# A helical minibinder against a Lentilactobacillus alcohol dehydrogenase

Our starting design is a 93-residue minibinder that lays its first helix along the target, supported by its second and fourth helices. The target is a Lentilactobacillus bifunctional protein annotated as a zinc-containing alcohol dehydrogenase, possibly just one domain of it.

Target sequence: MTTNEGKMNAIVINQYGDENVLTPQQVDIPTINANQLLVKVQSIGVNPIDWKTRKGLRQKRYPFDFPIILGQEMAGTVVKTGEATTGFKVDDEVIGYGTPSNRGTYAEYYAIDADQALTNHQAFRLKKQRAWGWPELPRGKPSLMPAN

Starting binder: SKEDELRIINFLLRRLIQEFEEFRDENEDNEEAVREREERLKIAAIRAVRRFHRRHGGRGSRFVFKAIRALEKGDAEEAIALIDELVEAVRDQ

Predicted complex (target, then binder):
Amino acid sequence: MTTNEGKMNAIVINQYGDENVLTPQQVDIPTINANQLLVKVQSIGVNPIDWKTRKGLRQKRYPFDFPIILGQEMAGTVVKTGEATTGFKVDDEVIGYGTPSNRGTYAEYYAIDADQALTNHQAFRLKKQRAWGWPELPRGKPSLMPAN
Amino acid sequence: SKEDELRIINFLLRRLIQEFEEFRDENEDNEEAVREREERLKIAAIRAVRRFHRRHGGRGSRFVFKAIRALEKGDAEEAIALIDELVEAVRDQ
Repeated sequence: MTTNEGKMNAIVINQYGDENVLTPQQVDIPTINANQLLVKVQSIGVNPIDWKTRKGLRQKRYPFDFPIILGQEMAGTVVKTGEATTGFKVDDEVIGYGTPSNRGTYAEYYAIDADQALTNHQAFRLKKQRAWGWPELPRGKPSLMPAN
Repeated sequence: SKEDELRIINFLLRRLIQEFEEFRDENEDNEEAVREREERLKIAAIRAVRRFHRRHGGRGSRFVFKAIRALEKGDAEEAIALIDELVEAVRDQ
């Protein structure tokens, strides 16, 4: 295992605006609490909430401090589990959809509550269950954006 | 497994809550639209929980029925808590 310097690459915004505000920046790798997973992000979902946050349209509800890392949807590999989590282990492939925060998924690593993630096994079963009539299921494949 | 299905149901319920909250925030001035969206999402949630019950009957039926009643009242938080309790019970066998 290589020694981690505690930093990661991310795409941040330092001000609200159009896509020109998206800026590569190094930030701290998130720490996790007992109920969370740390995930090495392999791909992200790009959703309307992301550009709405970028444009500042949600700042009344979510007055996040800059820099803001956007994104709430990702797929990746678990690299650490919190002590109270169950049903996950290191190296599991997962998908997740997290709550609004200034430390989102447009980054190499993402901290997510275990309750907001599914293993790939569970995600495959979710896909088969879409015929149950859930009208707001996640869109198709997320846009692929490597974390590096 | 029953645990996998319950975790999937709770994942869906949490997604539905977030979706509803986002819709409500964007439509604060349209109470009718908000009410209609909430009802639609409630129906989808109840359908998912009932499908689980039909597929896996037996242990935990009381929790499933309580979760459905909570959803009928619009209390998605209580429904999630009840299903979380059932997940723990199934895991501890």

On helix 1, the binder's Ile8, Phe11 and Leu12 gather around target Leu126. Farther along, binder Arg14 pairs with target Asp115, binder Arg15 and Gln18 rest against target Tyr97, and an acidic stretch meets the target's Lys52, Arg58 and Arg61. Helix 2 leans on target Trp132.

All structures and outcomes here are computed, so a model's score, not an experiment, decides each verdict. Each step mutates the best design so far, which we call the template.

## Helix 1 and its flanking contacts

We begin with R14K/R51F, which is predicted to bind more weakly. In the template, binder Arg14 forms a salt bridge with target Asp115, and binder Arg51 lies against target Trp132. The variant cannot be placed reliably, so we cannot tell which contact suffers.

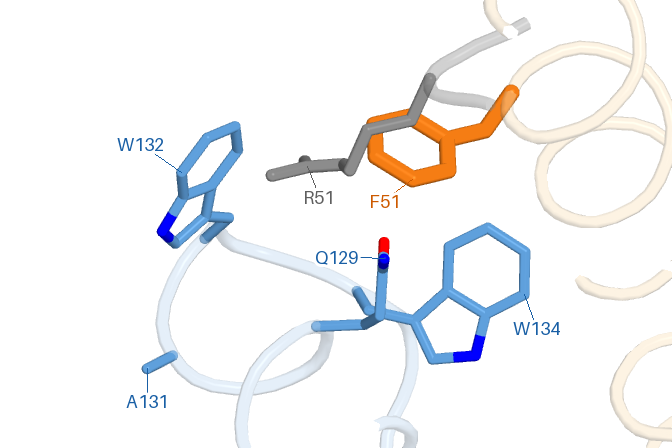
R51F near target Trp132 and Trp134, with the old side chain gray, the new one orange and target residues blue. Here and below, any dashes link polar atoms that lie close in one sampled model; a bond that most other predictions lack is treated as absent in the text.

E5P/R14K is also inferior by the score. It removes the glutamate that engages target Arg125 and Gln129, and its pose is uncertain. Proline may disturb the helix, although the lysine shared with the previous step could also be responsible.

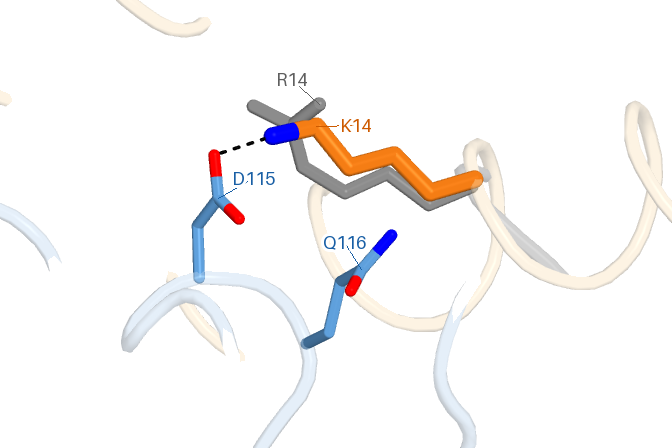
R14K beside target Asp115 and Gln116.

Next, F11I/E26N/R91E is predicted to weaken binding. It replaces a ring nestled against target residues 116 to 118 and Leu126, a charge paired with target Lys52, and a hydrogen-bond donor to target Thr86. With no dependable pose, any of these could explain the loss.

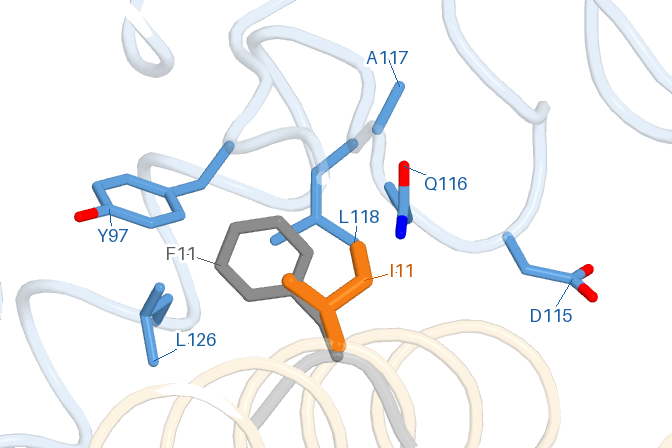
F11I overlaid on the template's pose, near target Gln116, Ala117, Leu118 and Leu126.

With R15E/E22K, predicted binding is again weaker. Both mutations reverse a charge, at positions touching target Tyr97 and Ile49 respectively. The new lysine might be unwelcome near the target's basic patch, but the model settles on no clear arrangement.

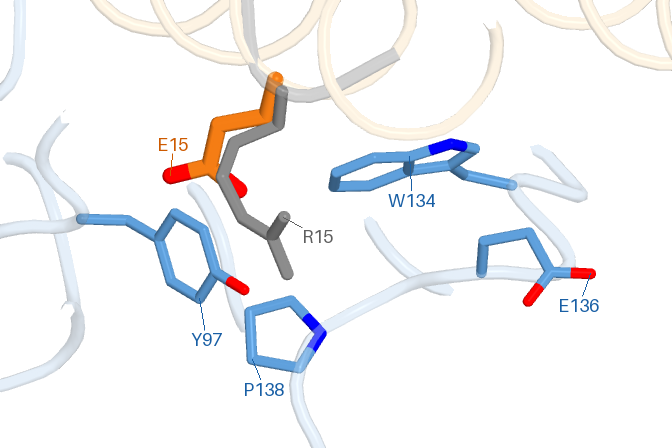
R15E overlaid on the template's pose, near target Tyr97, Trp134, Glu136 and Pro138.

R7Q/D84R is predicted to bind more tightly. Where binder Arg7 hydrogen-bonds to target Thr86, glutamine fits against target Phe88 and Gln122 and bonds to the backbone of target Ala114 and Ala117. An amide suits exposed backbone because it both donates and accepts hydrogen bonds. Binder Arg84 makes no lasting contact, but the mutation removes a negative charge near target Asp115. Either change may help, and both enter the template.

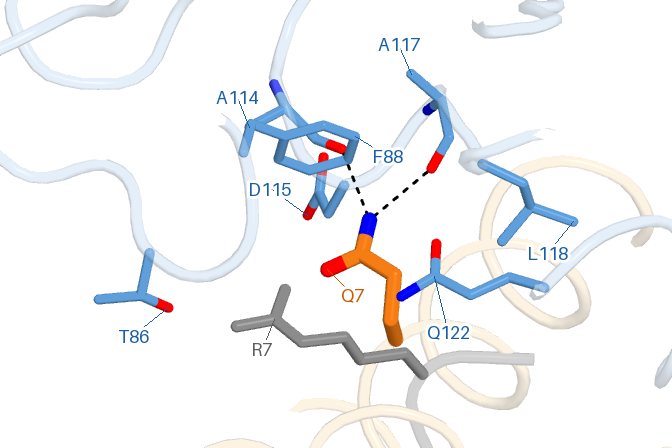
R7Q among target Thr86, Phe88, Ala114, Ala117 and Gln122.

F11Q/R15Y/E26R is far inferior by the score, and its placement is unresolved. The binder gives up its Phe11 ring, changes the side chain on target Tyr97, and puts a positive charge where glutamate paired with target Lys52. Lost packing and charge repulsion are both plausible causes.

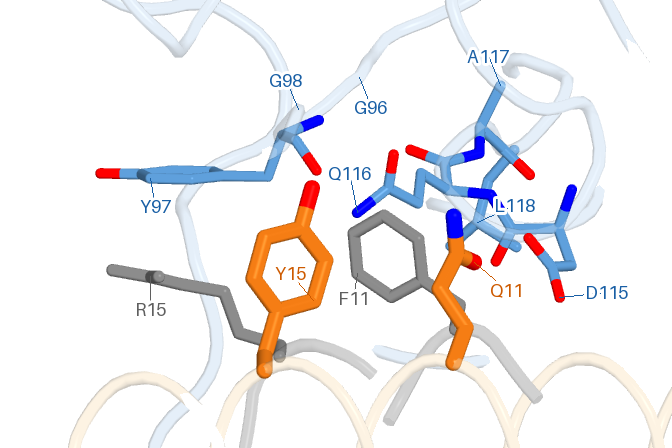
F11Q/R15Y overlaid on the template's pose, near target Tyr97, Gln116, Ala117 and Leu118.

N10Q/L41R is predicted to strengthen binding. The local contacts hardly explain why: binder residue 10 touches target Asp115 before and after, and neither side chain at 41 holds a contact. The pose does shift, bringing binder Ile9 onto target Trp134 and binder Leu12 onto target Leu126, while binder Glu5 loses its polar partners. We carry both mutations forward.

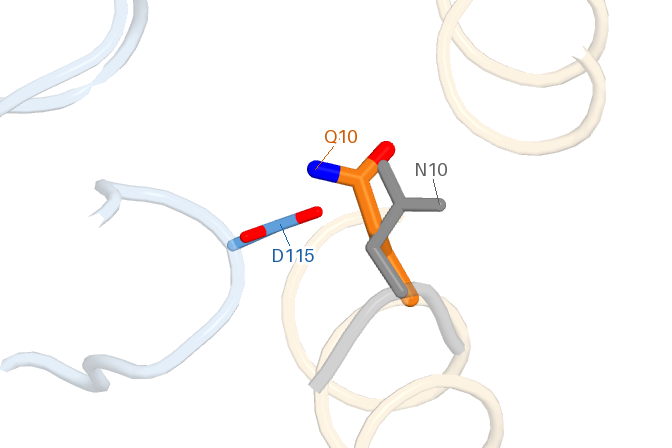
N10Q beside target Asp115.

## The surface around target Leu126, Tyr97 and Trp134

L12Q/D92A leaves predicted binding about the same, so the template stays. Binder Gln12 keeps the leucine's contact with target Leu126 but not with Leu137, and binder position 92 has no stable partner either way. In this setting, position 12 seems to tolerate a polar side chain.

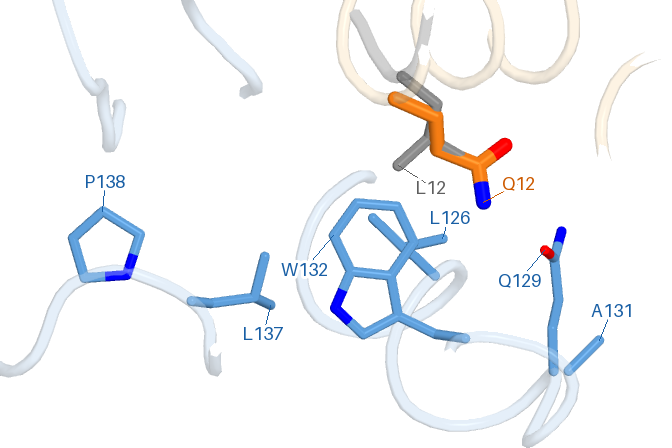
L12Q near target Leu126, Leu137 and Pro138.

For R15I/R91Y, the prediction is weaker binding. Binder Ile15 still reaches target Tyr97 and adds Pro138, but binder Tyr91 loses the arginine's hydrogen bond to target Thr86. The pose moves, and binder Arg14 lets go of target Thr99. The lost bonds may outweigh the new contacts.

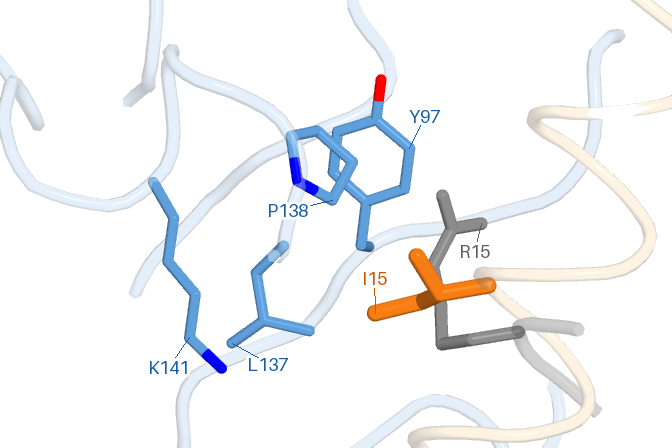
R15I near target Tyr97, Leu137, Pro138 and Lys141.

E5R/L12H is predicted to bind much more weakly. Binder position 5, previously just grazing target Trp134, now holds a positive charge near target Arg125. Binder His12 keeps neither of the leucine's contacts with target Leu126 and Leu137. Repulsion and lost packing probably compound each other.

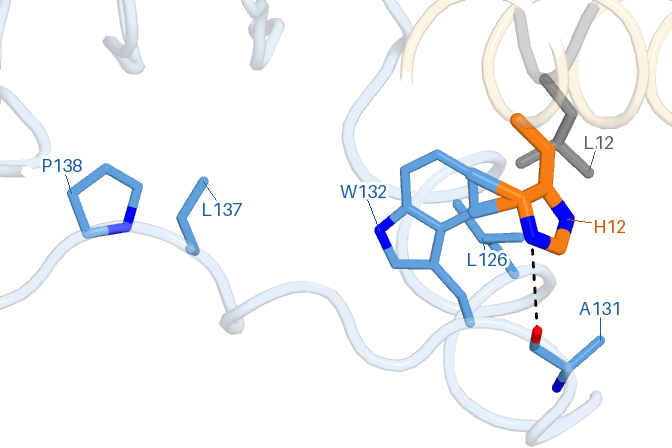
L12H near target Leu126, Trp132 and Leu137.

Now take Q18L/E19L/D25E, which is far superior by the score. Binder Leu18 exchanges hydrogen bonds to target Gly98 and Gln116 for packing against target Tyr97 and Thr99. Binder position 19 moves from target Pro138 to Trp134. The longer Glu25 keeps the binder's salt bridge to target Arg58 and also lies along Arg61.

As the pose adjusts, binder Phe11 gains a hydrogen bond from its backbone to that of target Asp115. A reasonable reading is that the target's aromatic surface prefers nonpolar partners, though we cannot divide the credit. All three mutations join the template.

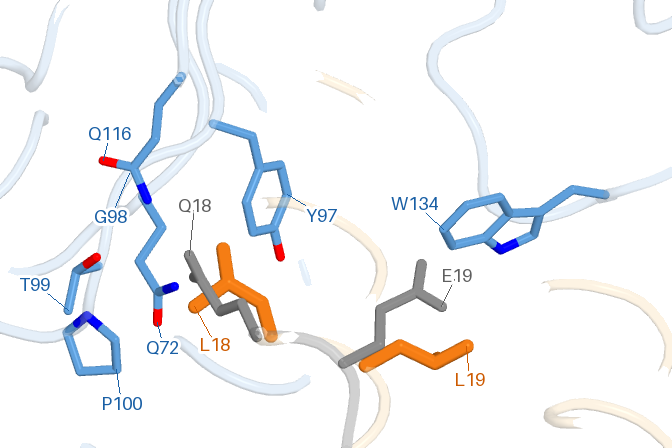
Q18L/E19L near target Tyr97, Gly98, Thr99 and Trp134.

L12Q/R15H/K66E is predicted to weaken binding sharply. Binder Gln12 again loses target Leu137. Binder His15 retains target Tyr97 and the arginine's bond to the Glu136 backbone, but binder positions 15 and 19 both leave target Trp134. Binder residue 66 makes no persistent contact. Since L12Q was tolerated earlier, suspicion falls on the histidine, although the template has changed since then.

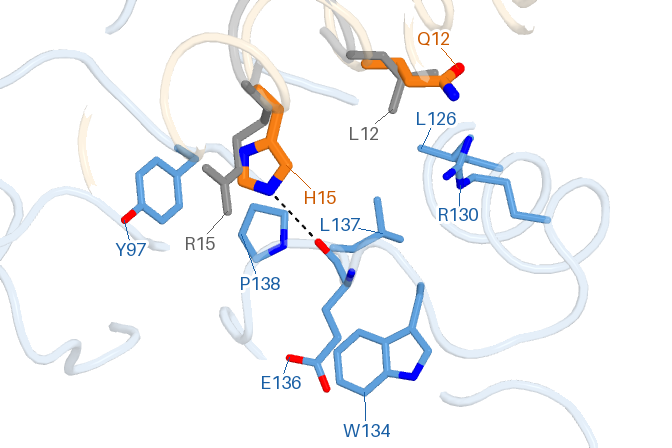
L12Q/R15H near target Tyr97, Leu126, Trp134 and Leu137.

R15H/A44R comes out inferior by the score. Here histidine touches target Tyr97, Trp134 and Leu137 but misses the Glu136 backbone, and binder Phe11 loses its backbone bond. Binder position 44 only brushes the target with either side chain. Arginine's reach may let it combine packing and hydrogen bonding more fully than histidine can.

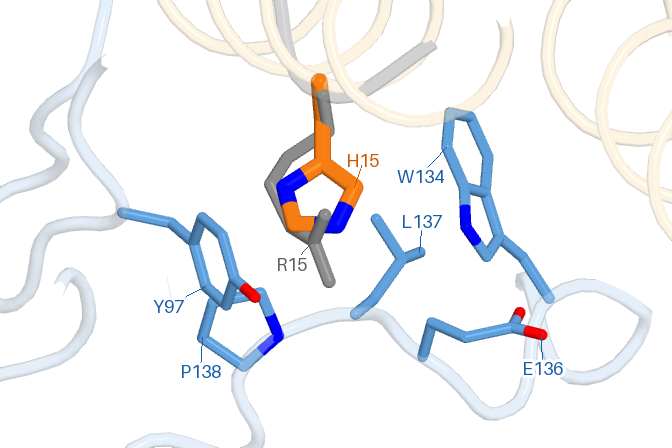
R15H near target Tyr97, Trp134, Glu136 and Leu137.

## Along helix 1, from target Phe88 to Thr99

Q7K/R51F is predicted to bind far more weakly, with no trustworthy pose. Lysine cannot accept hydrogen bonds, so it may be a poor substitute for the amide facing target Ala114 and Ala117. R51F, which changes the partner of target Trp132, now appears in a second losing variant and may contribute too.

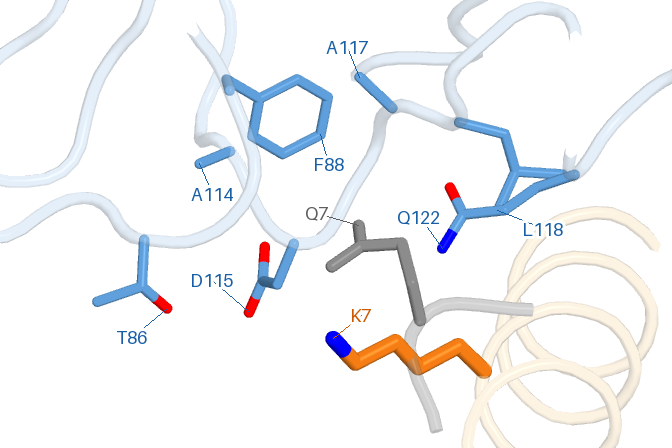
Q7K near target Phe88, Ala114, Ala117 and Gln122.

E5L/R15A greatly weakens predicted binding. Binder Leu5 cannot keep the salt bridge to target Arg125. Binder Ala15 gives up target Tyr97, Trp134 and the Glu136 backbone, touching Trp132 instead in a shifted pose. The binder's Ile8, Phe11 and Leu12 also lose packing, suggesting that the damage spreads along the helix.

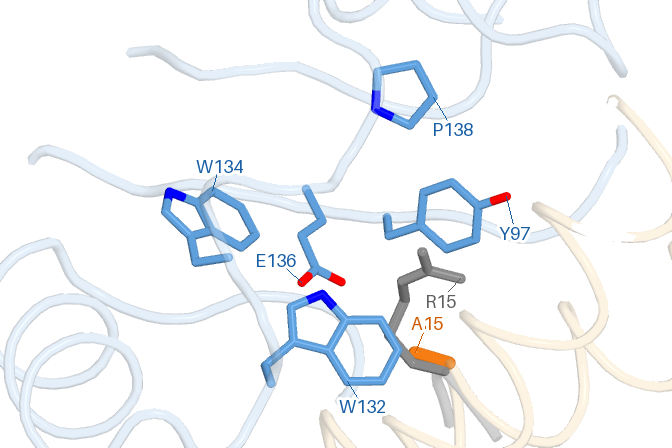
R15A near target Tyr97, Trp132, Trp134 and Glu136.

By the score, E3D/Q10K/L19Q is far inferior. Binder position 3 has no steady partner before or after, and binder Lys10 gains a salt bridge to target Asp115. However, binder Gln19 and Val49 both lose target Trp134, and binder Arg15 loses its bond to the target backbone. New salt bridges apparently fail to make up for these losses.

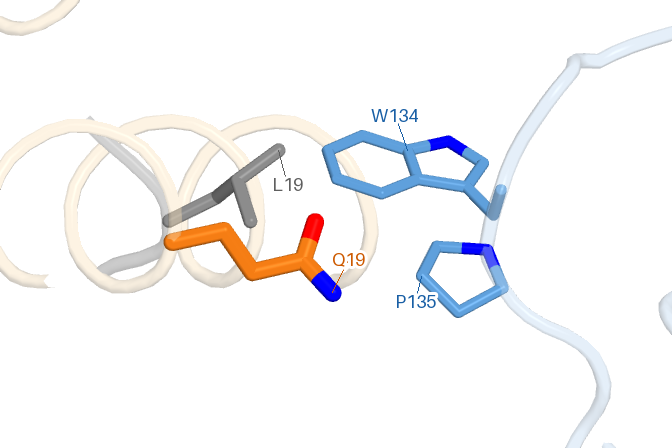
L19Q beside target Trp134 and Pro135.

L12I/L18I is predicted to bind much more weakly. The template's leucines sit on target Leu126 and Leu137, and on target Tyr97 and Thr99, respectively. Isoleucine is just as nonpolar but branches closer to the backbone, so shape probably matters at one or both sites. The variant's placement is too uncertain to say more.

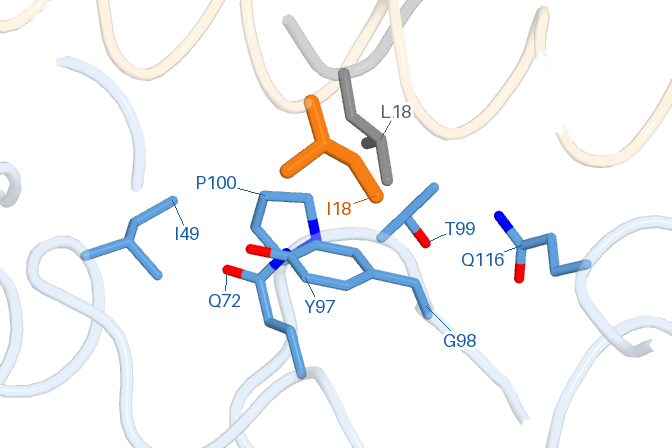
L18I near target Tyr97, Gly98 and Thr99.

## The whole interface

The best design is the template produced by Q18L/E19L/D25E. Altogether it carries R7Q/N10Q/Q18L/E19L/D25E/L41R/D84R, has a confidently modelled interface, and is predicted to bind far more tightly than the start.

Final binder: SKEDELQIIQFLLRRLILLFEEFREENEDNEEAVREREERRKIAAIRAVRRFHRRHGGRGSRFVFKAIRALEKGDAEEAIALIRELVEAVRDQ

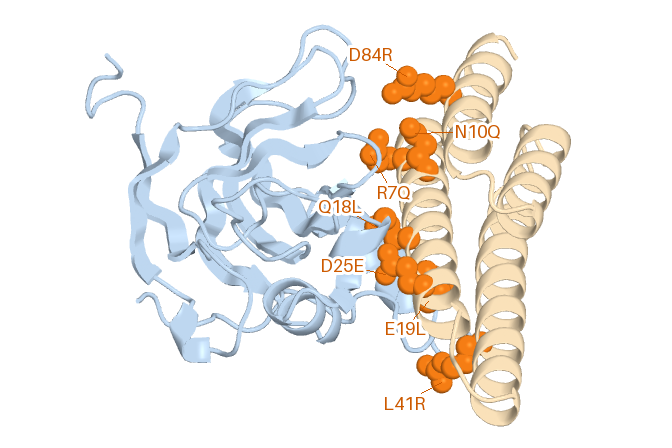
The final complex, with the target pale blue, the binder pale orange and side chains that differ from the start as orange spheres.

So what does this target want? The predictions favor a helix with a nonpolar face: binder Ile8, Phe11 and Leu12 around target Leu126, binder Leu18 on target Tyr97 and Thr99, and binder Leu16 and Leu19 on target Trp134. Helix 2 covers that same tryptophan with its Ala45, Ala48 and Val49.

They also favor polar side chains that reach the target's backbone, namely glutamine at binder position 7 and arginine at 15. Around these, charges are mostly complementary. Binder Arg14 meets target Asp113 and Asp115, and binder Arg41 now pairs with target Glu136. Acids at binder positions 4 and 5 face target Arg125, while those at 21, 25 and 26 face target Arg61, Arg58 and Lys52.

Because every mutation came with others, the warnings are inferences. The predictions argue against positive charges facing the target's basic residues, proline in helix 1, replacing binder Phe11 or Arg15, a polar residue at binder position 19, and treating isoleucine as interchangeable with the interface leucines.